Researcher: The site on the bacterial RNA-binding protein KhpA mixes charged side chains with exposed hydrophobic ones, across helices and strands. How can a nanobody cover the greasy parts without burying charges unpaired?

The target sequence is: MRDFLELIVKNIVDLPDKVVVDESEDDYGKVVLSISVDKTDMGKIIGKEGRIIKAVRDLVKILAVKANRRVNVQLTETD

The starting nanobody is: QVQLVESGGGLVQAGGSLRLSCAASRSVSGLDPDGWYRQAPGKQRELVADILSSGGTIYADSVKGRFTIARDNAKNTAYLQMNSLKPEDTAVYYCNAWDLALLGKELWGQGTQVTVSS

Computed backbone of the complex, before any changes:
């Protein structure tokens, strides 16, 4: 899941070398994937009305179901 | 501050039905209800149903065929229709939402009690 998300995000943004995807768990055992991008790329990963990040999140959630896991995708403040 | 409010819980006999609602305390662009979880006494919170932004649905095996999740995009409200209720469905039911304004962090409601008597 983390590697898939990282690949997609690096191909969307202008500064792929600034992309970091961290994996953690919430208090209920749900996987949390946190995306960090350069400040200038934030709009690209979100998209108009969040359309890009929502589509990426749906794909990651489908992968999580196949792995019998639950996931949230979030963004991290940078800079 | 936006809060999620669950409603529609209560006491029902086995075989009965309930419909839960999850709504934001005010209209907020970018807040998407994700799904429903439940927590029975002495157990961990577990997924019941989840809805994708595309409209696809995910159900726990224990509720497949009995529960239906739906979203009303005009009202930004999620619903959980619970049919053929069993005593083992007794729990506090929580909805959650994904909040883009908070960078994709999840918000949780305070919960609504569902009690199914035998």
């Amino acid at each position: 899941m983390r590697d898939f998300l990282e690949l997609i995000v690096k191909n969307i943004v202008d500064l792929p070398d600034k992309v970091v995807v961290d994996e953690s768990e919430d208090d209920y055992g749900k996987v949390v994937l946190s995306i960090s991008v350069d400040k200038t790329d934030m709009g690209k990963i979100i998209g108009k009305e969040g359309r890009i990040i929502k589509a990426v999140r749906d794909l990651v959630k489908i992968l999580a179901v196949k792995a019998n896991r639950r996931v949230n995708v979030q963004l991290t403040e940078t800079d | 501050q936006v809060q999620l409010v669950e409603s529609g819980g209560g006491l029902v006999q086995a075989g009965g039905s309930l419909r839960l609602s999850c709504a934001a305390s005010r209209s907020v662009s970018g807040l998407d209800p994700d799904g429903w979880y439940r927590q029975a006494p002495g157990k961990q919170r577990e997924l019941v149903a989840d809805i994708l932004s595309s409209g696809g649905t995910i159900y726990a095996d224990s509720v497949k065929g009995r529960f239906t999740i739906a979203r009303d995009n005009a009202k930004n409200t999620a619903y959980l229709q619970m049919n053929s209720l069993k005593p083992e469905d007794t729990a506090v039911y929580y909805c959650n939402a994904w909040d883009l304004a908070l960078l994709g962090k999840e918000l949780w409601g305070q919960g609504t009690q569902v009690t199914v008597s035998s």

Modeller: All structures and binding effects here are inferred by computation, not measured. Numbering runs sequentially along each chain, without an antibody scheme. Each candidate edits the best binder so far, called the parent.

Researcher: In the binder's CDR3, Glu106 forms a salt bridge with target Lys30, rests against Asn72 and sits near the like-charged Asp26. Can you tell me whether Glu106 to Trp improves affinity?

Modeller: No, predicted affinity drops. Trp lies against target Lys30 and Asn72 and hydrogen-bonds to the latter, but Lys30 loses both the salt bridge and its hydrogen bond with binder Tyr37. That probably outweighs any relief from repulsion.

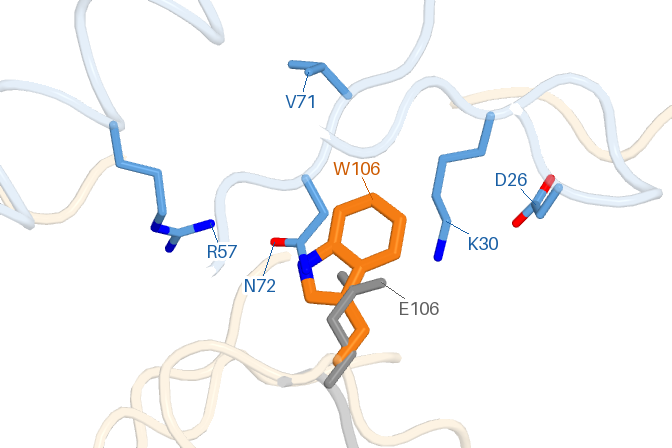
Glu106 to Trp, with the old side chain gray, the new one orange, and target residues including Asp26, Lys30 and Asn72 blue. Here and below, any dashes link polar atoms that lie close in one sampled model; only those that persist from model to model count as bonds in the text.

Researcher: Binder Asp34 in CDR1 pairs with target Arg57, and the Gly104 backbone in CDR3 hydrogen-bonds to target Asn72. What follows from Asp34 to Trp with Gly104 to Arg?

Modeller: Decline, and a large one is predicted. No reliable bound arrangement emerges. Either bulky replacement could crowd the interface, but their effects cannot be separated.

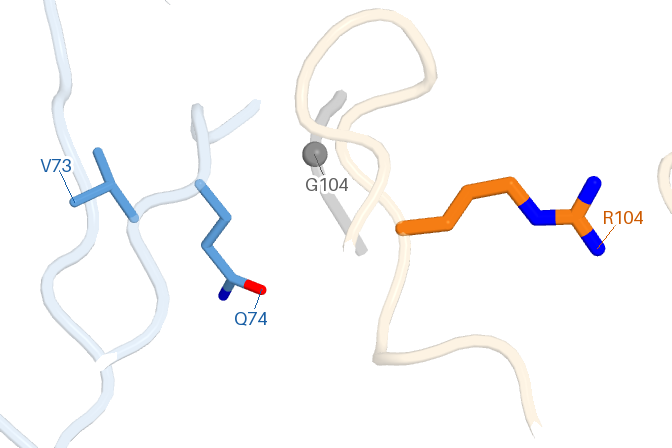
Gly104 to Arg, laid onto the parent's pose beside target Val73 and Gln74.

Researcher: Does Asp34 to Thr alone, removing that salt bridge to target Arg57, reduce affinity?

Modeller: No, computed affinity increases, and this becomes the parent. Thr only grazes target Arg57 and Lys61, while binder Asp32 shifts its salt bridge from target Lys54 to Arg57 and leans against Lys54. Binder Ser53 and Ser54 each lose a hydrogen bond. Perhaps one acid serves this patch with less cost in shed water than two.

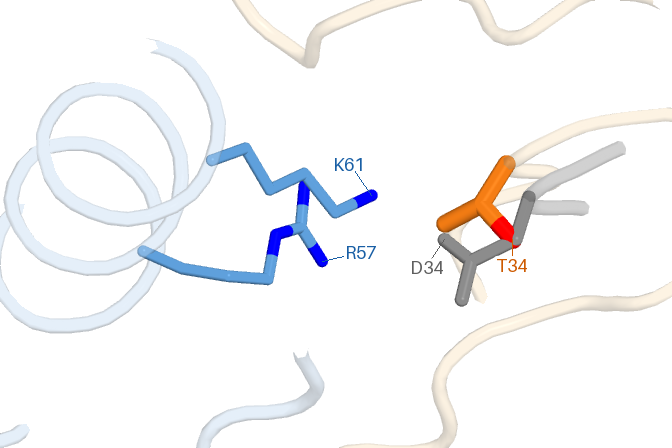
Asp34 to Thr, with target Arg57 and Lys61.

Researcher: The backbone of CDR2 Ser54 hydrogen-bonds to target Asp58. Trp98 in CDR3 covers target Ile53, Lys54 and Arg57, and bonds to Asn72 and the Val73 backbone. Does Ser54 to Thr with Trp98 to Phe improve affinity?

Modeller: No, predicted affinity drops sharply. Thr hardly reaches target Asp58, and Phe keeps only Ile53 and Arg57. Nearby contacts rearrange, with binder Glu106 replacing Asp32 as the partner of Arg57. Losing the large indole and its hydrogen-bond donor is a plausible cause, though neither edit is isolated.

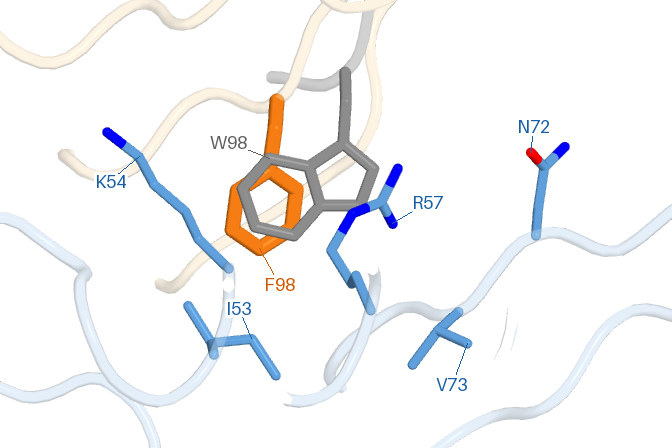
Trp98 to Phe, with target Ile53, Lys54, Arg57, Asn72 and Val73.

Researcher: Binder Leu100 in CDR3 touches target Ile46, and Ser54 has its backbone bond to target Asp58. How would you sum up Ser54 to Arg with Leu100 to Tyr?

Modeller: A steep predicted decline. The binder has no dependable placement, so contacts cannot explain it, although both replacements need more room.

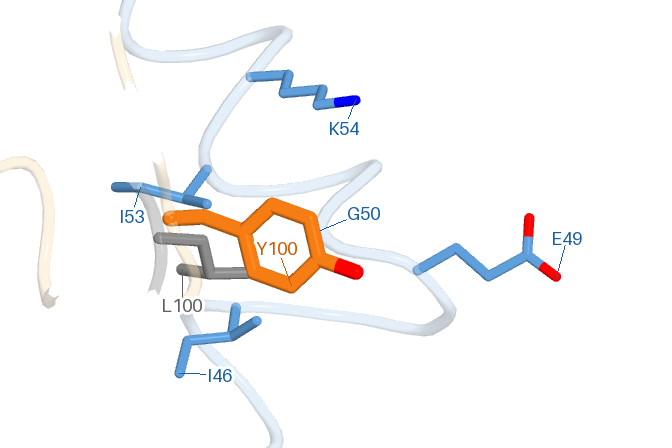
Leu100 to Tyr, near target Ile46, Gly50 and Ile53.

Researcher: Leu103 in CDR3 bonds backbone to backbone with target Leu75 and contacts Leu75 and Glu77. Does Leu103 to Ile reduce affinity?

Modeller: Yes, modelled affinity decreases. Ile keeps those contacts and adds target Thr76, but binder Asp32 and Ser53 no longer lie against target Lys54. Branching next to the backbone may shift how the binder sits.

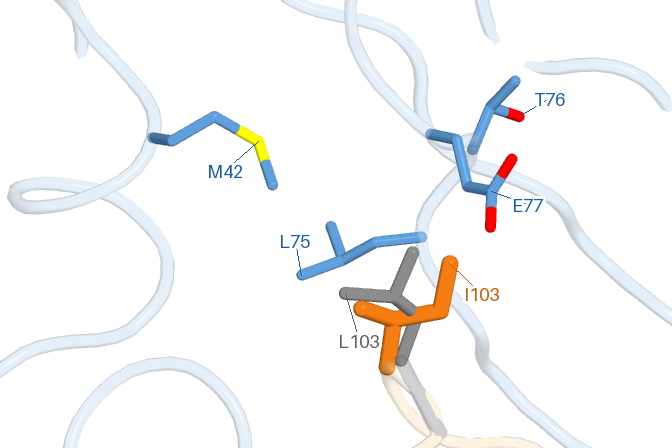
Leu103 to Ile, with target Leu75, Thr76 and Glu77.

Researcher: Binder Asp32 touches target Lys54 and pairs with Arg57, while Asp50 in CDR2 pairs with target Lys61. Would Asp32 to Asn with Asp50 to Pro improve affinity?

Modeller: No, it is predicted to fall greatly, with no trustworthy complex. The edits remove two acids facing basic residues, and proline may also distort the binder's strand.

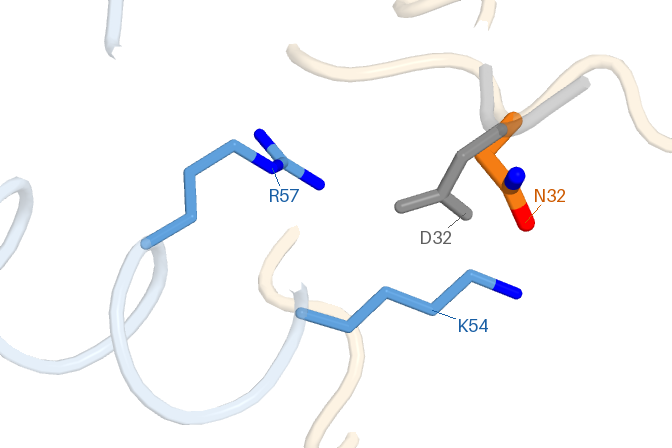
Asp32 to Asn, with target Lys54 and Arg57.

Researcher: Ser53 in CDR2 touches target Lys54 and hydrogen-bonds to Asp58 through both backbone and side chain. What is the short verdict on Ser53 to Lys?

Modeller: A large computed decline, leaving the binding geometry uncertain. A long cation probably fits poorly beside target Lys54 and Arg57, even with Asp58 nearby.

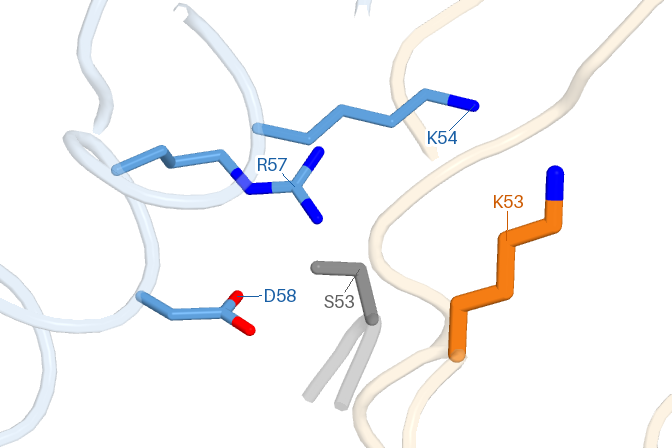
Ser53 to Lys, laid onto the parent's pose beside target Lys54, Arg57 and Asp58.

Researcher: At that same contact with target Lys54 and Asp58, does Ser53 to Asp reduce affinity?

Modeller: No, predicted affinity is steady, and the parent stays. Asp keeps the Lys54 contact and backbone bond, but trades the side-chain bond for a like charge beside target Asp58. Binder Ser54 regains a hydrogen bond to Asp58, which may compensate.

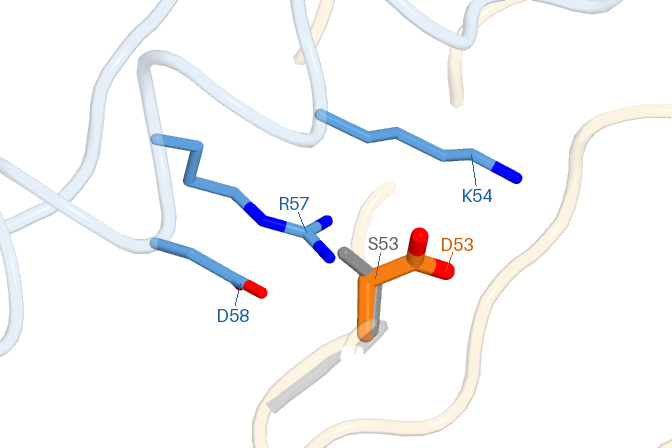
Ser53 to Asp, with target Lys54, Arg57 and Asp58.

Researcher: Take binder Ser53 again, bonded to target Asp58, and Leu103, against target Leu75 and Glu77. Does Ser53 to Thr with Leu103 to Phe improve affinity?

Modeller: No, computed affinity is about level, so neither is kept. Thr retains the serine's contacts and adds a hydrogen bond to target Arg57, while Phe reproduces the leucine's. Both seem to do much the same job as before.

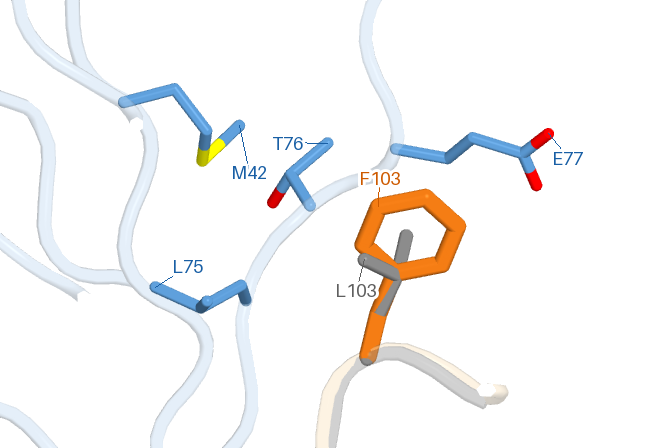
Leu103 to Phe, with target Met42, Leu75 and Glu77.

Researcher: Gly30 in CDR1 has no lasting target contact, and binder Ser54 offers its backbone to target Asp58. What comes of Gly30 to Asp with Ser54 to Leu?

Modeller: Decline, as predicted binding goes. The new Asp makes no steady contact, and Leu keeps the backbone bond while touching target Ala55. The side chain of binder Ser53 switches from target Asp58 to Arg57. These contacts do not clearly explain the loss.

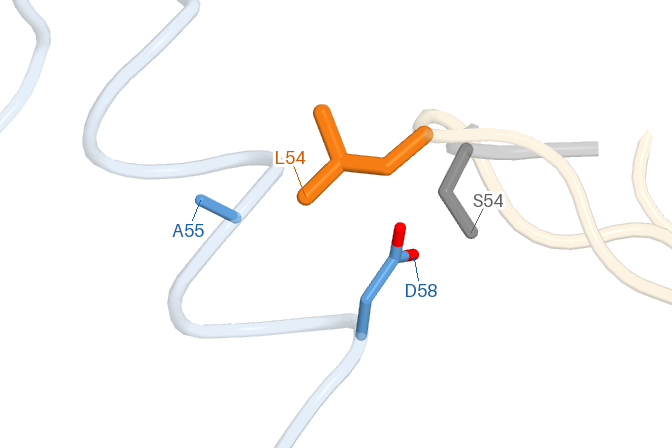
Ser54 to Leu, with target Ala55 and Asp58.

Researcher: With binder Gly30 still free of the target and Leu103 against target Leu75 and Glu77, does Gly30 to Met with Leu103 to Asp reduce affinity?

Modeller: Yes, expected affinity decreases greatly, and no convincing complex forms. An acid would give up hydrophobic contact and could repel target Glu77, though Met may contribute too.

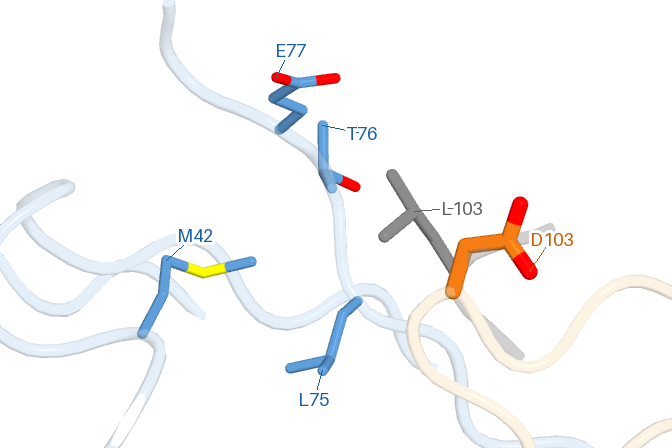
Leu103 to Asp, with target Met42, Leu75 and Glu77.

Researcher: Pro33 in CDR1 makes no stable target contact, and Ile58 in CDR2 touches target Val65. Can you tell me whether Pro33 to Ile with Ile58 to Phe improves affinity?

Modeller: Yes, predicted affinity improves, and both edits enter the parent. Phe spans target Ile62 and Val65, while binder Ile33 makes no steady contact. Target Lys54 regains its salt bridge with binder Asp32 but loses touch with Ser53, and binder Glu106 settles against target Lys30. The ring may cover the hydrophobic helix face better, and Ile33 may help indirectly.

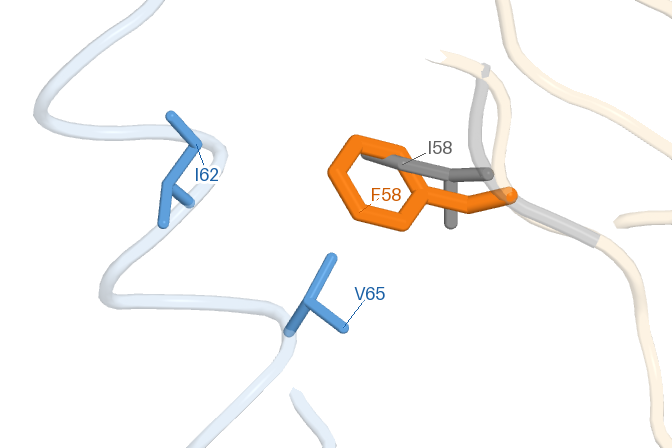
Ile58 to Phe, with target Ile62 and Val65.

Researcher: Lys105 in CDR3 brushes target Asn72 and Gln74. Its neighbour Glu106 pairs with target Lys30 and touches Asn72. How would you sum up Lys105 to Arg with Glu106 to Tyr?

Modeller: A modelled decline. Arg remains peripheral. Tyr touches target Lys30 and Asn72 but replaces the salt bridge with a hydrogen bond, and binder Tyr37 loses a contact with target Arg70. As with Trp earlier, an aromatic seems a poor substitute for this acid.

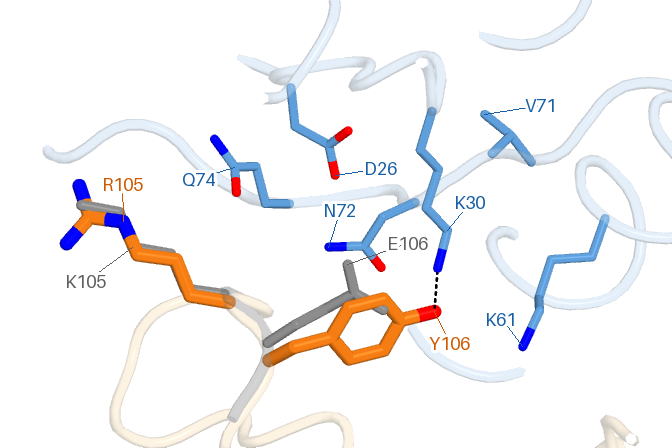
Lys105 to Arg and Glu106 to Tyr, near target Lys30, Asn72 and Gln74.

Researcher: Binder Asp50 pairs with target Lys61, and Leu102 in CDR3 has no persistent contact. Does Asp50 to Glu with Leu102 to Arg reduce affinity?

Modeller: No, computed affinity increases, making this the parent. Glu keeps the salt bridge and also lies along target Lys61, while Arg finds no steady partner. Binder Ser53 gains a bond to target Arg57, though the binder's Asp32 bridge to Lys54 and Tyr37 contact with Arg70 lapse. The longer acid may fit better, but the gain belongs to the pair.

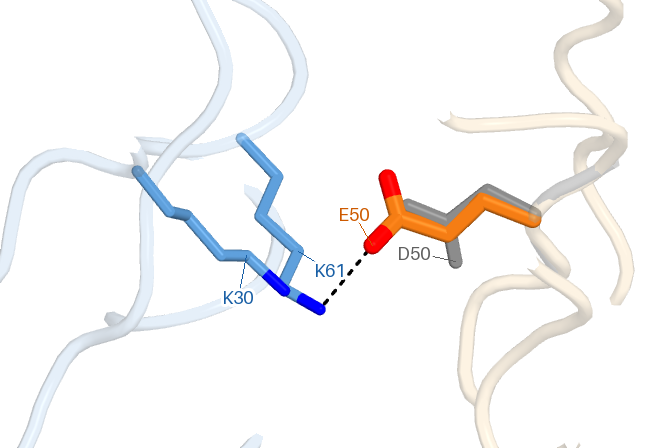
Asp50 to Glu, with target Lys30 and Lys61.

Researcher: Binder Trp98 covers target Ile53, Lys54 and Arg57 and bonds to the Val73 backbone, while binder Leu103 meets Leu75 and Glu77. Would Trp98 to Gln with Leu103 to Glu improve affinity?

Modeller: No, predicted affinity plunges, with no credible docking. Two hydrophobic contacts turn polar together, and an acid again probably faces target Glu77.

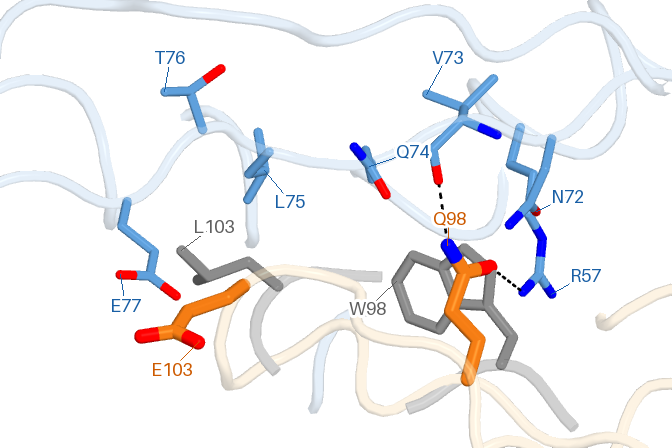
Trp98 to Gln and Leu103 to Glu, near target Arg57, Val73, Leu75 and Glu77.

Researcher: Leu52 in CDR2 nestles among target Asp58, Lys61 and Ile62, and binder Ser54 now only skims Asp58. What is the short verdict on Leu52 to Ile with Ser54 to Asp?

Modeller: A large predicted decline. Target Ile62 loses contact with both binder residue 52 and Phe58, binder Glu50 no longer lies along Lys61, and the new Asp has no steady partner. Altered branching may loosen this cluster, and repulsion from target Asp58 may add to it.

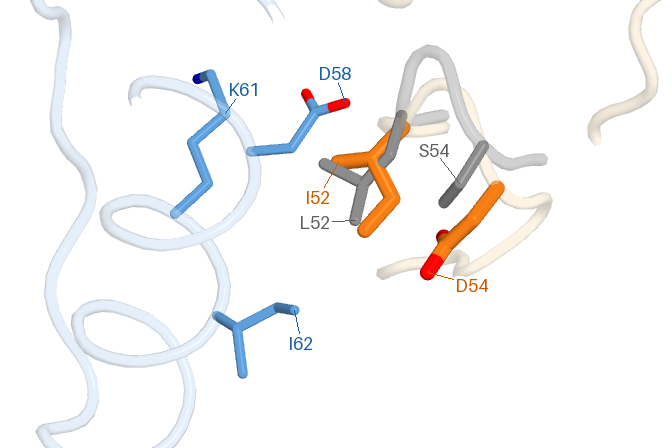
Leu52 to Ile and Ser54 to Asp, with target Asp58, Lys61 and Ile62.

Researcher: Binder Leu103 still rests on target Leu75 and Glu77. Does Leu103 to Tyr reduce affinity?

Modeller: No, modelled affinity is steady, and Leu stays. Tyr preserves both contacts and the backbone bond, and binder Asp32 regains its bridge to target Lys54. As with Phe, there seems to be room for a ring but little reward.

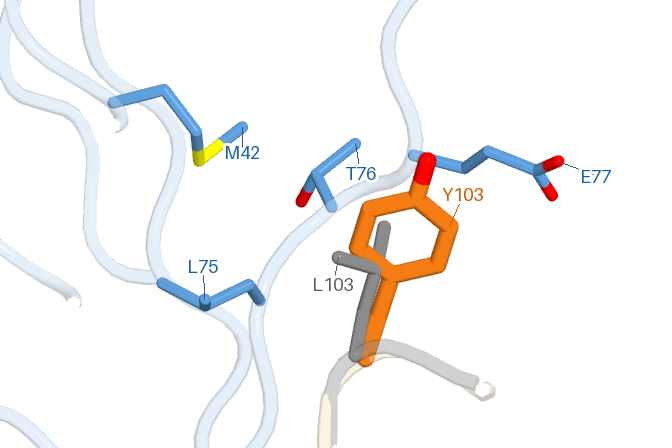
Leu103 to Tyr, with target Met42, Leu75 and Glu77.

Researcher: Binder Ile33 has no lasting target contact. Does Ile33 to Pro, restoring the starting residue, improve affinity?

Modeller: No, predicted affinity drops sharply, and the placement becomes unreliable. Contacts do not explain this. Earlier parents dock with Pro33, so its cost seems to depend on the other edits, perhaps through the shape of CDR1.

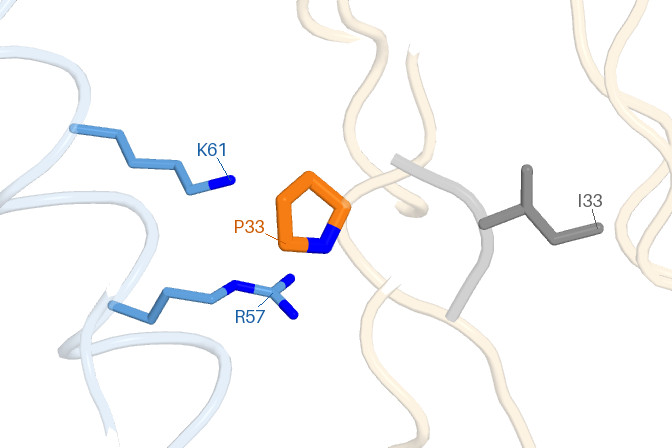
Ile33 to Pro, laid onto the parent's pose near target Arg57 and Lys61.

Researcher: Which design is best overall?

Modeller: The one carrying Pro33 to Ile, Asp34 to Thr, Asp50 to Glu, Ile58 to Phe and Leu102 to Arg. It is predicted to bind far better than the start, with a confidently modelled interface.

Its sequence is: QVQLVESGGGLVQAGGSLRLSCAASRSVSGLDITGWYRQAPGKQRELVAEILSSGGTFYADSVKGRFTIARDNAKNTAYLQMNSLKPEDTAVYYCNAWDLARLGKELWGQGTQVTVSS

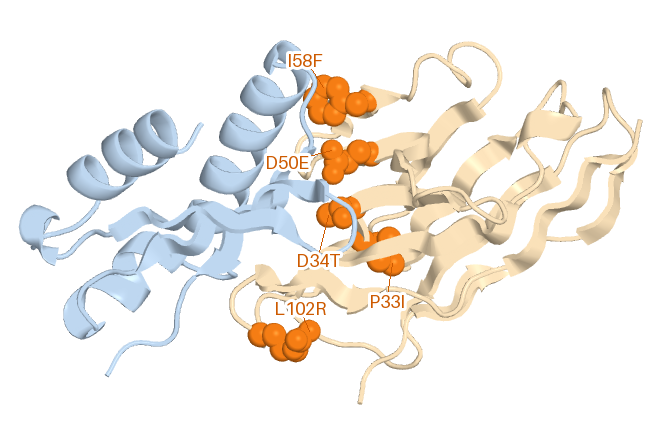
The whole final complex, with the target pale blue, the binder pale orange and side chains that differ from the start as orange spheres.

Researcher: So what does this target want from a binder?

Modeller: The predictions favor hydrophobic contacts bordered by well-placed acids. Binder Trp98 covers target Ile53, Lys54 and Arg57, binder Leu52 and Phe58 cover the helix around Ile62 and Val65, and binder Leu100 meets Ile46. The backbone at binder positions 103 and 104 bonds to target Leu75 and Asn72, with Leu or an aromatic suiting 103. The binder's Asp32, Glu50 and Glu106 pair with target Arg57, Lys61 and Lys30 respectively.

They also favor small polar residues at binder 53 and Ser at 54, beside target Asp58, with Thr at 34 and, in this final setting, Ile at 33. They argue against Lys at 53, Ile at 103, an aromatic at 106 and restoring Pro33. Less certainly, since these edits come in pairs, they discourage shrinking Trp98, replacing Leu52 with Ile, putting an acid at 103 and stripping the acids from 32 and 50.